# Side-chain swaps in a minibinder against a bacterial CSD domain-containing protein

The target was a CSD domain-containing protein from bacteria.

Target sequence: MEHGTVKWFNAEKGYGFITREDGSDVFVHFSAIQGDGYKTLEEGQSVTFDIEESDRGPQAVNVVKD

Starting binder sequence: SVRRFIEKGREFIRALKVYKETGEGFEKTKSALREAIEALKGVDASFANMLEEKAKDSLALEGNLDDEERRKFIDMMNEMEWIFYRLIKEAQ

Folding the sequences together gives this model.
Amino acid sequence: MEHGTVKWFNAEKGYGFITREDGSDVFVHFSAIQGDGYKTLEEGQSVTFDIEESDRGPQAVNVVKD
Amino acid sequence: SVRRFIEKGREFIRALKVYKETGEGFEKTKSALREAIEALKGVDASFANMLEEKAKDSLALEGNLDDEERRKFIDMMNEMEWIFYRLIKEAQ
């Protein structure tokens, strides 16, 4: 479980990037966003998430808006 | 066209892989990204223009990069790789 800040998120495409605590960025797809309401994120939003490794590298999963 | 966009996006991903693995192909990687963004203009011009703006400083880098410039370049290329991967996946 990690904390980070949304770097950018394009609501039309449904993906973006979260800046991790170490300064690196991790990809996030809207389907990873938990909870009710819109599956979108806003630049600067604090989030909590897990990292899932894949062939293409890490991505954020279980993303919760703080 | 969508076919040309997919072709150019895949070429960029391949070029970036070689550059990250060998340190060679800096100019080829930049050229491949430019071509992928240009092809995307035929599919989604608004998003392509946004990507072009995001990448412009990285694409303007010339010559031998210092460590910080290389780090920033690779970070931007990794971001573009994820974006083109998703775009291609969703176009098929």
């Amino acid at each position: 479980m990690e904390h980070g800040t949304v770097k950018w998120f394009n609501a039309e495409k449904g993906y973006g990037f979260i800046t991790r605590e170490d300064g690196s960025d991790v990809f996030v797809h809207f389907s990873a966003i938990q909870g009710d309401g819109y599956k979108t994120l806003e630049e600067g939003q604090s989030v909590t998430f897990d990292i899932e490794e894949s062939d293409r590298g890490p991505q954020a999963v279980n993303v919760v808006k703080d | 066209s969508v076919r040309r966009f997919i072709e150019k996006g895949r070429e960029f991903i391949r070029a970036l892989k070689v550059y990250k693995e060998t340190g060679e192909g800096f100019e080829k990687t930049k050229s491949a990204l430019r071509e992928a963004i240009e092809a995307l203009k035929g599919v989604d011009a608004s998003f392509a223009n946004m990507l072009e703006e995001k990448a412009k400083d990285s694409l303007a880098l010339e010559g031998n990069l210092d460590d910080e410039e290389r780090r920033k370049f690779i970070d931007m290329m990794n971001e573009m790789e994820w974006i083109f991967y998703r775009l291609i996946k969703e176009a098929q």

All structures and binding effects described here were computed, and none were measured.

## The aromatic face and the charges beside it

The first design combined F47L with W82E and scored far below the starting binder, which remained the baseline. Binder Phe47 had rested against target Asn10, Lys13 and Tyr15, and binder Trp82 against target Phe17, Phe27, Arg56 and Gln59. The variant could not be placed reliably on the target. A carboxylate is a poor partner for phenylalanine rings, but the effects of the two swaps could not be separated.

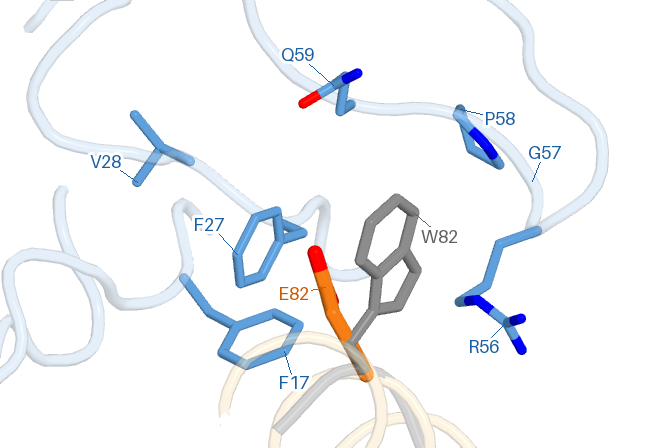
W82E, laid onto the earlier pose near target Phe17, Phe27 and Arg56, with the old side chain gray, the new one orange and target residues blue. These views use one predicted model apiece and draw its polar contacts as dashes; the text follows the consensus of the predictions, so the two can differ.

Pairing E79R with E81A left computed binding about level, and neither swap was kept. Binder Glu79 had formed a salt bridge with target Lys7 while lying near the like charge of target Asp25. Arginine reversed that arrangement, plausibly trading one repulsion for another. Binder Ala81 gave up a salt bridge to target Arg56, while new contacts appeared elsewhere along that target loop.

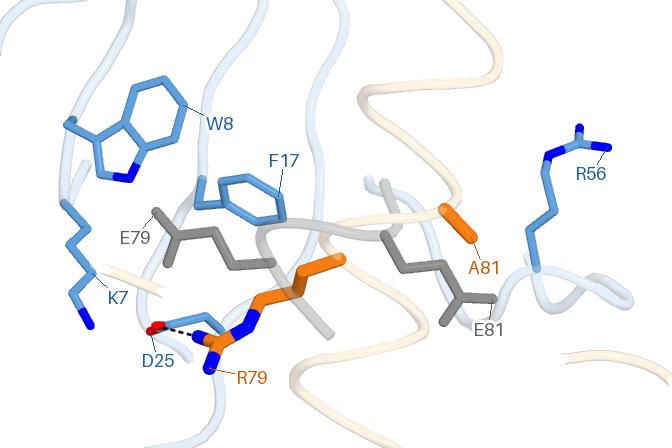
E79R and E81A with target Lys7, Phe17, Asp25 and Arg56.

W82L was predicted to weaken binding severely. As with the design containing W82E, no dependable bound arrangement emerged, but here a single swap was responsible. Leucine is still hydrophobic, so the target surface around Phe17, Phe27 and Arg56 probably needed the breadth of the flat indole ring as well.

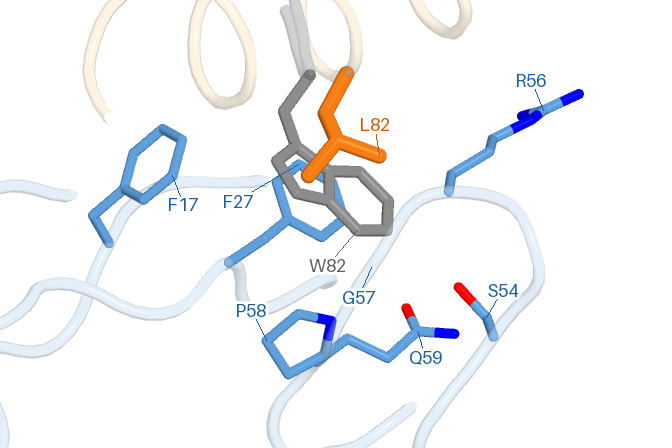
W82L among target Phe17, Phe27, Arg56 and Gln59.

A design carrying F47Q and L87W underperformed the baseline in silico. Binder Gln47 replaced ring packing with hydrogen bonds to target Asn10 and Tyr15, and binder Trp87 reached target Tyr15 in addition to Lys13. Meanwhile, binder Ile83 came off target Trp8, binder Arg86 came off target Tyr15, and the salt bridge to target Lys7 disappeared. The new contacts apparently did not repay those losses, though neither swap could be blamed alone.

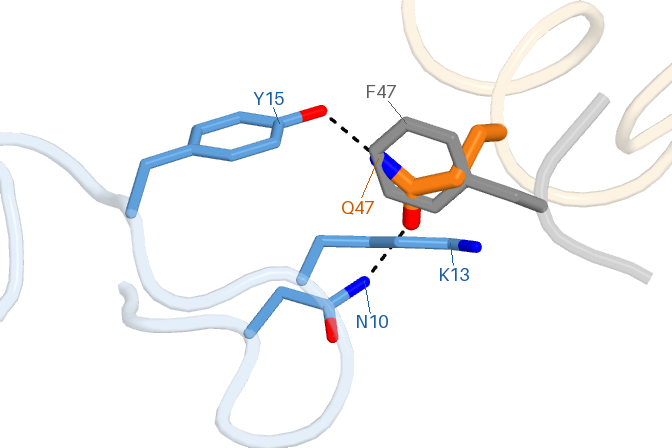
F47Q beside target Asn10, Lys13 and Tyr15.

## The loop around target Arg56

With E81K and K89D together, computed binding went up sharply, and this design became the baseline. Binder Glu81 had formed a salt bridge with target Arg56, whereas Lys81 hydrogen-bonded to its backbone. The salt bridge passed to binder Asp89, two helical turns along, where lysine had made no lasting contact. An acid may have been better placed there to meet the arginine, although this design alone could not apportion the gain.

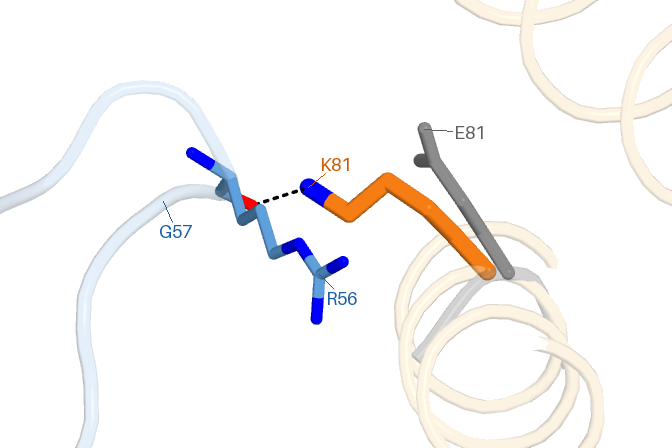
E81K next to target Arg56 and Gly57.

## The edge formed by target Trp8, Lys13 and Tyr15

K54V was expected to reduce affinity relative to the new baseline. Binder Lys54 had lain against target Trp8, as long lysine side chains often do with aromatic rings, and valine hardly reached it. Binder Met50 picked up contact with that ring, but binder Glu79 lost a hydrogen bond to it and binder Trp82 left target Phe17. The cost may have come from these rearrangements, or from putting a beta-branched residue in a helix.

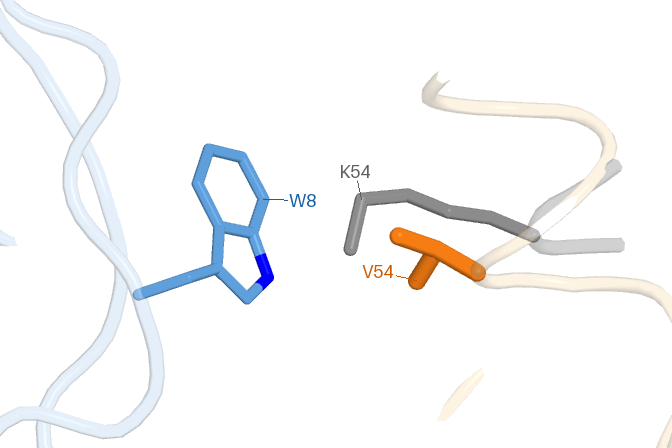
K54V beside target Trp8.

The F47P design scored below the baseline. Binder Phe47 had covered target Lys13 and Tyr15, while proline held no consistent contact, and the salt bridge from binder Asp44 to target Lys13 was lost too. This suggested that the ring both supplied packing surface and helped to position the target's lysine.

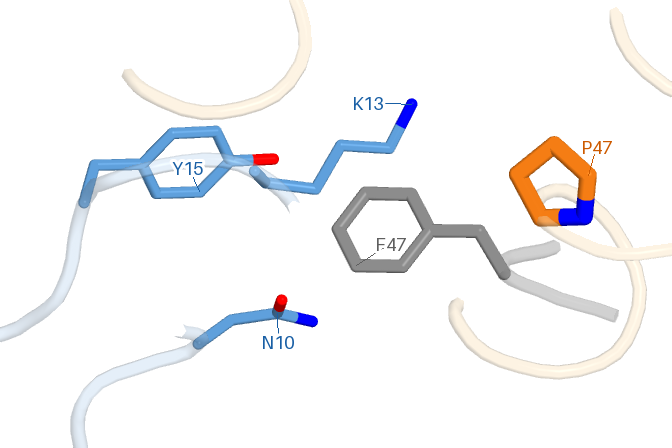
F47P with target Asn10, Lys13 and Tyr15.

Computed binding went down with L87K. In this baseline, binder Leu87 only grazed target Lys13 and Tyr15, so there was little packing to lose. The swap put a positive charge near target Lys13, making repulsion the likely explanation. Even a position that contributes little can carry a penalty when its charge is mismatched.

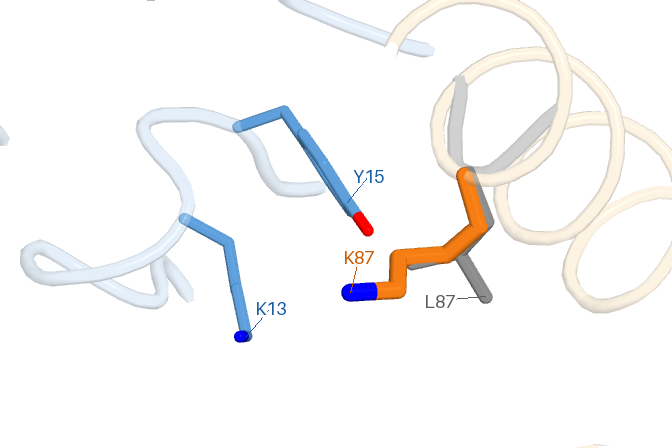
L87K near target Lys13 and Tyr15.

## Target Asp25 and the neighboring rings

D75N was predicted to strengthen binding greatly and joined E81K and K89D in the baseline. Binder Asp75 had made no stable contact, whereas asparagine settled against target Asp25 and hydrogen-bonded to both its side chain and its backbone. The amide is nearly the same size as the carboxylate, but it can donate hydrogen bonds and carries no charge to repel an acid, which probably explained the gain. Binder Trp82 also acquired hydrogen bonds to the backbone of target Arg56 and Pro58.

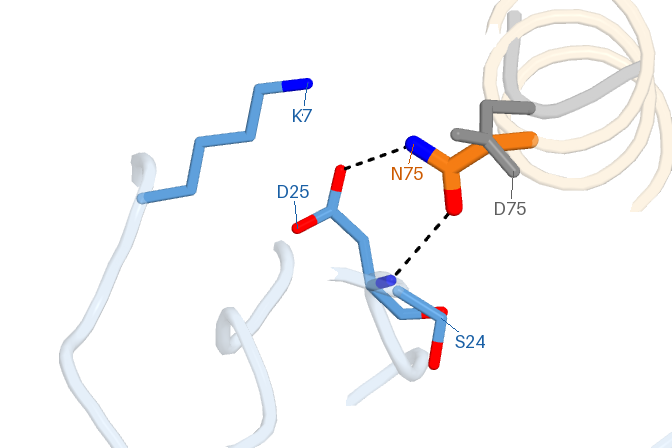
D75N with target Lys7, Ser24 and Asp25.

The double swap W82F and R86F underperformed by a wide margin in silico. Binder Phe82 kept much of the tryptophan's packing, but it missed target Phe17 and lost the backbone hydrogen bonds to target Arg56 and Pro58. Binder Phe86 still lay against target Tyr15 and Phe27, and touched target His29 without the arginine's hydrogen bond. The earlier W82L result made the missing indole a reasonable suspect, although both swaps removed polar interactions.

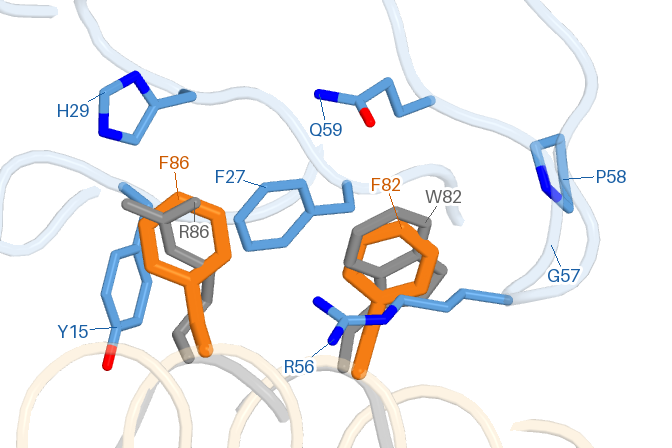
W82F and R86F among target Tyr15, Phe27, His29, Arg56 and Pro58.

E79N was expected to enhance affinity, and it was carried forward. Binder Asn79 gave up the glutamate's salt bridge to target Lys7, stayed in contact with target Phe17 and Asp25, and added a hydrogen bond to the latter. Between a target lysine and a target aspartate, both glutamate and arginine had faced a like charge. A neutral amide presumably suited the spot because it repelled neither.

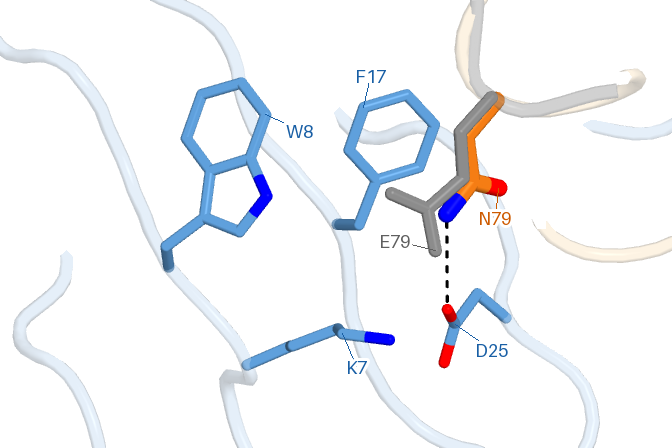
E79N with target Lys7, Trp8, Phe17 and Asp25.

N75H scored below this updated baseline. Histidine reproduced the asparagine's contacts, touching target Ser24 and Asp25 and hydrogen-bonding to the aspartate's side chain and backbone. The only loss was the packing of binder Asn79 against target Asp25. The bulkier ring may have crowded its neighbor, but the contacts did not clearly explain the drop.

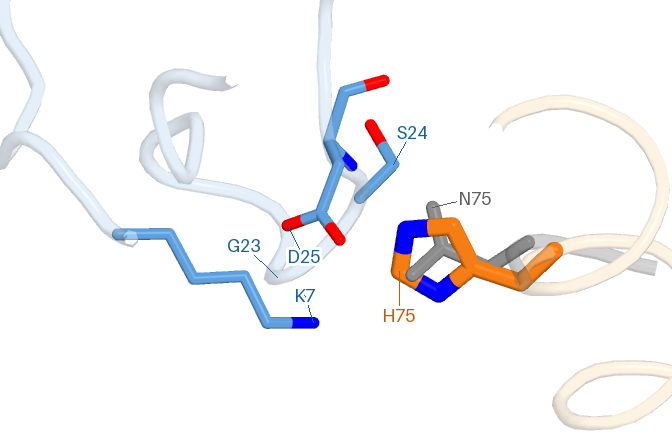
N75H beside target Gly23, Ser24 and Asp25.

## The flanks near target Lys13 and Arg56

L87I made no appreciable difference to computed binding, so leucine stayed. It had brushed target Lys13 and Tyr15, and isoleucine brushed only the tyrosine. Exchanging similar uncharged side chains at such a marginal contact seemed harmless, unlike the earlier introduction of lysine.

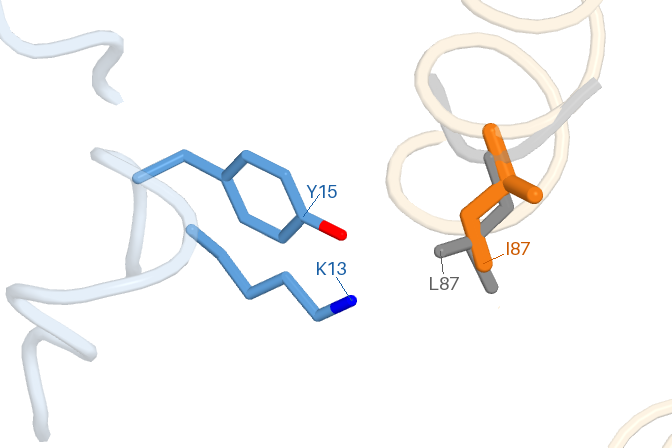
L87I near target Lys13 and Tyr15.

K81E, which restored the starting residue, scored about the same as the baseline and was not adopted. The hydrogen bond to the backbone of target Arg56 vanished, and binder Glu81 found no steady partner now that binder Asp89 was present. Since Lys81 was dispensable here, K89D was probably the main source of the large gain when the two arrived together.

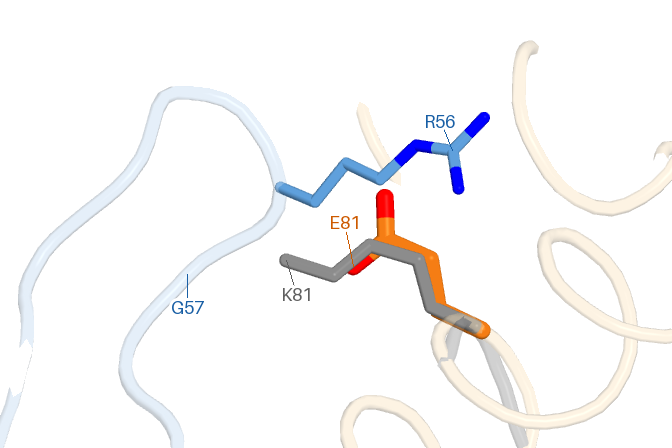
K81E next to target Arg56 and Gly57.

Combining F47N with K81I sent computed binding steeply down. Binder Asn47 touched target Lys13 and hydrogen-bonded to target Tyr15, while binder Ile81 scarcely met target Arg56. The whole binder shifted, making new contacts with target Phe27 and Gly57, but binder Asn75 and Asn79 lost their hydrogen bonds to the target Asp25 side chain, and binder Trp82 left target Phe17. Losing the ring at binder position 47 may have let the pose slip, though a contribution from K81I could not be excluded.

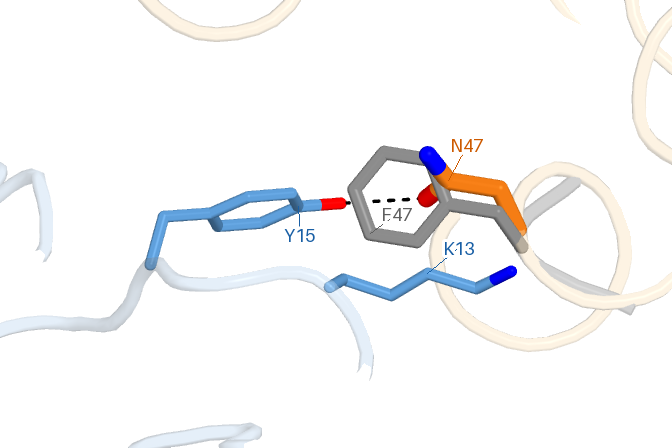
F47N with target Lys13 and Tyr15, the old binder laid onto the new pose.

D44E was expected to leave affinity essentially unchanged, and the baseline kept aspartate. Either acid formed a salt bridge with target Lys13. Binder position 44 lay in a loop, which probably had enough freedom to absorb the extra methylene group.

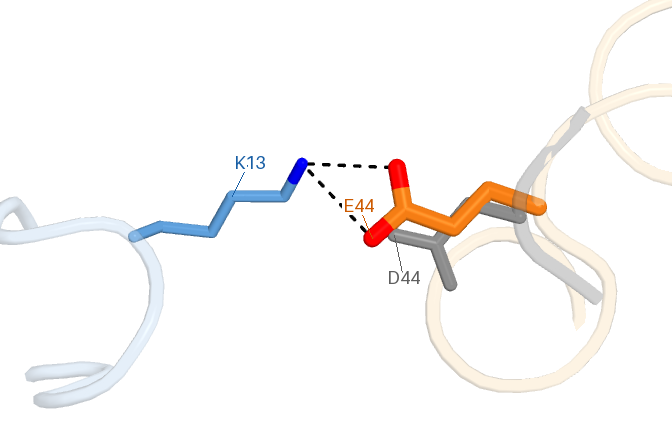
D44E beside target Lys13.

## Across target Trp8, Tyr15 and Phe27

The K54N design performed on a par with the baseline in silico, and lysine was retained. Asparagine made only glancing contact with target Trp8, and binder Ile83 lost its contact with target Tyr15. Valine had also let go of the tryptophan, so that loss alone was unlikely to explain the K54V result. Valine's shape or the different baseline may have mattered more.

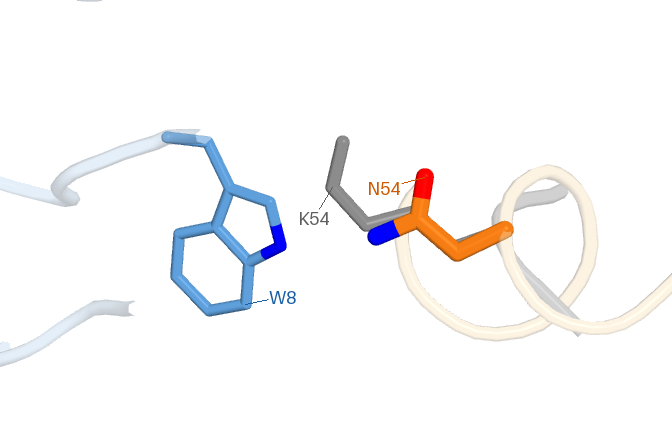
K54N beside target Trp8.

R86E was predicted to neither strengthen nor weaken binding noticeably, and it was not kept. Binder Glu86 lost the arginine's packing and hydrogen bond with target His29, but stayed against target Tyr15 and Phe27 and formed a salt bridge with target Arg56. One polar interaction seemingly compensated for the other, allowing a full charge reversal.

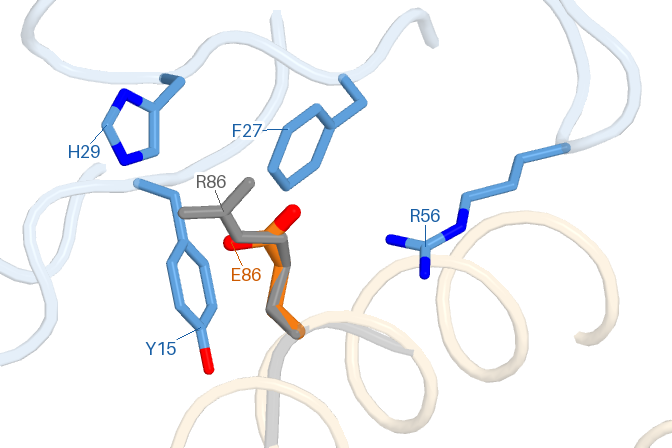
R86E among target Tyr15, Phe27, His29 and Arg56.

F47L, this time on its own, scored below the baseline. Leucine still touched target Lys13 but no longer reached target Tyr15, which also lost its contact with binder Arg86. Together with the other swaps at position 47, this suggested that an aromatic ring spanned the two target residues better than a smaller hydrophobic or polar side chain.

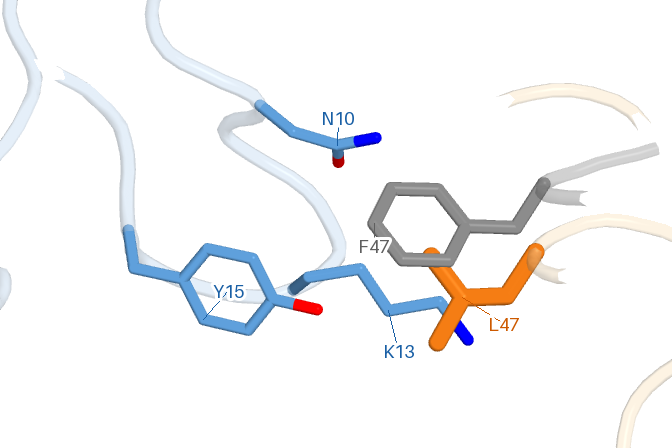
F47L with target Asn10, Lys13 and Tyr15.

## The whole interface

The best design overall carried D75N, E79N, E81K and K89D, all on the binder's fourth helix. It scored far above the starting binder, and its interface was predicted with confidence.

Its sequence: SVRRFIEKGREFIRALKVYKETGEGFEKTKSALREAIEALKGVDASFANMLEEKAKDSLALEGNLDDEERRKFINMMNNMKWIFYRLIDEAQ

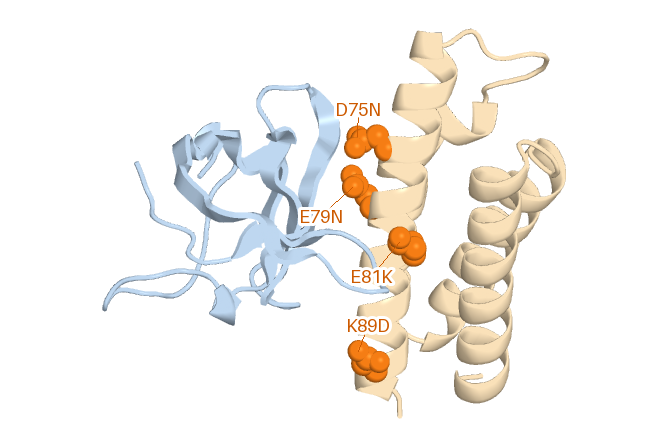
The final complex, with the target pale blue, the binder pale orange and the side chains that differ from the start shown as orange spheres.

The predictions favored a binder anchored by aromatic side chains. Binder Trp82 covered target Phe17 and Phe27 while hydrogen-bonding to the backbone around target Arg56, and binder Phe47 spanned target Lys13 and Tyr15. Every design that replaced either ring scored lower, and leucine was an inadequate substitute at both. Binder Ile83 and Tyr85 added packing but were never varied.

Around that core, the predictions favored neutral amides at binder positions 75 and 79, facing target Asp25, and most likely an acid at binder position 89, facing target Arg56. The binder had more latitude elsewhere, accepting either acid at 44, lysine or asparagine at 54, lysine or glutamate at 81, arginine or glutamate at 86, and leucine or isoleucine at 87. Besides losing either aromatic anchor, the choices to avoid on this computed evidence were acids facing target Asp25, histidine at binder position 75, valine at binder position 54, and a positive charge at binder position 87 beside target Lys13.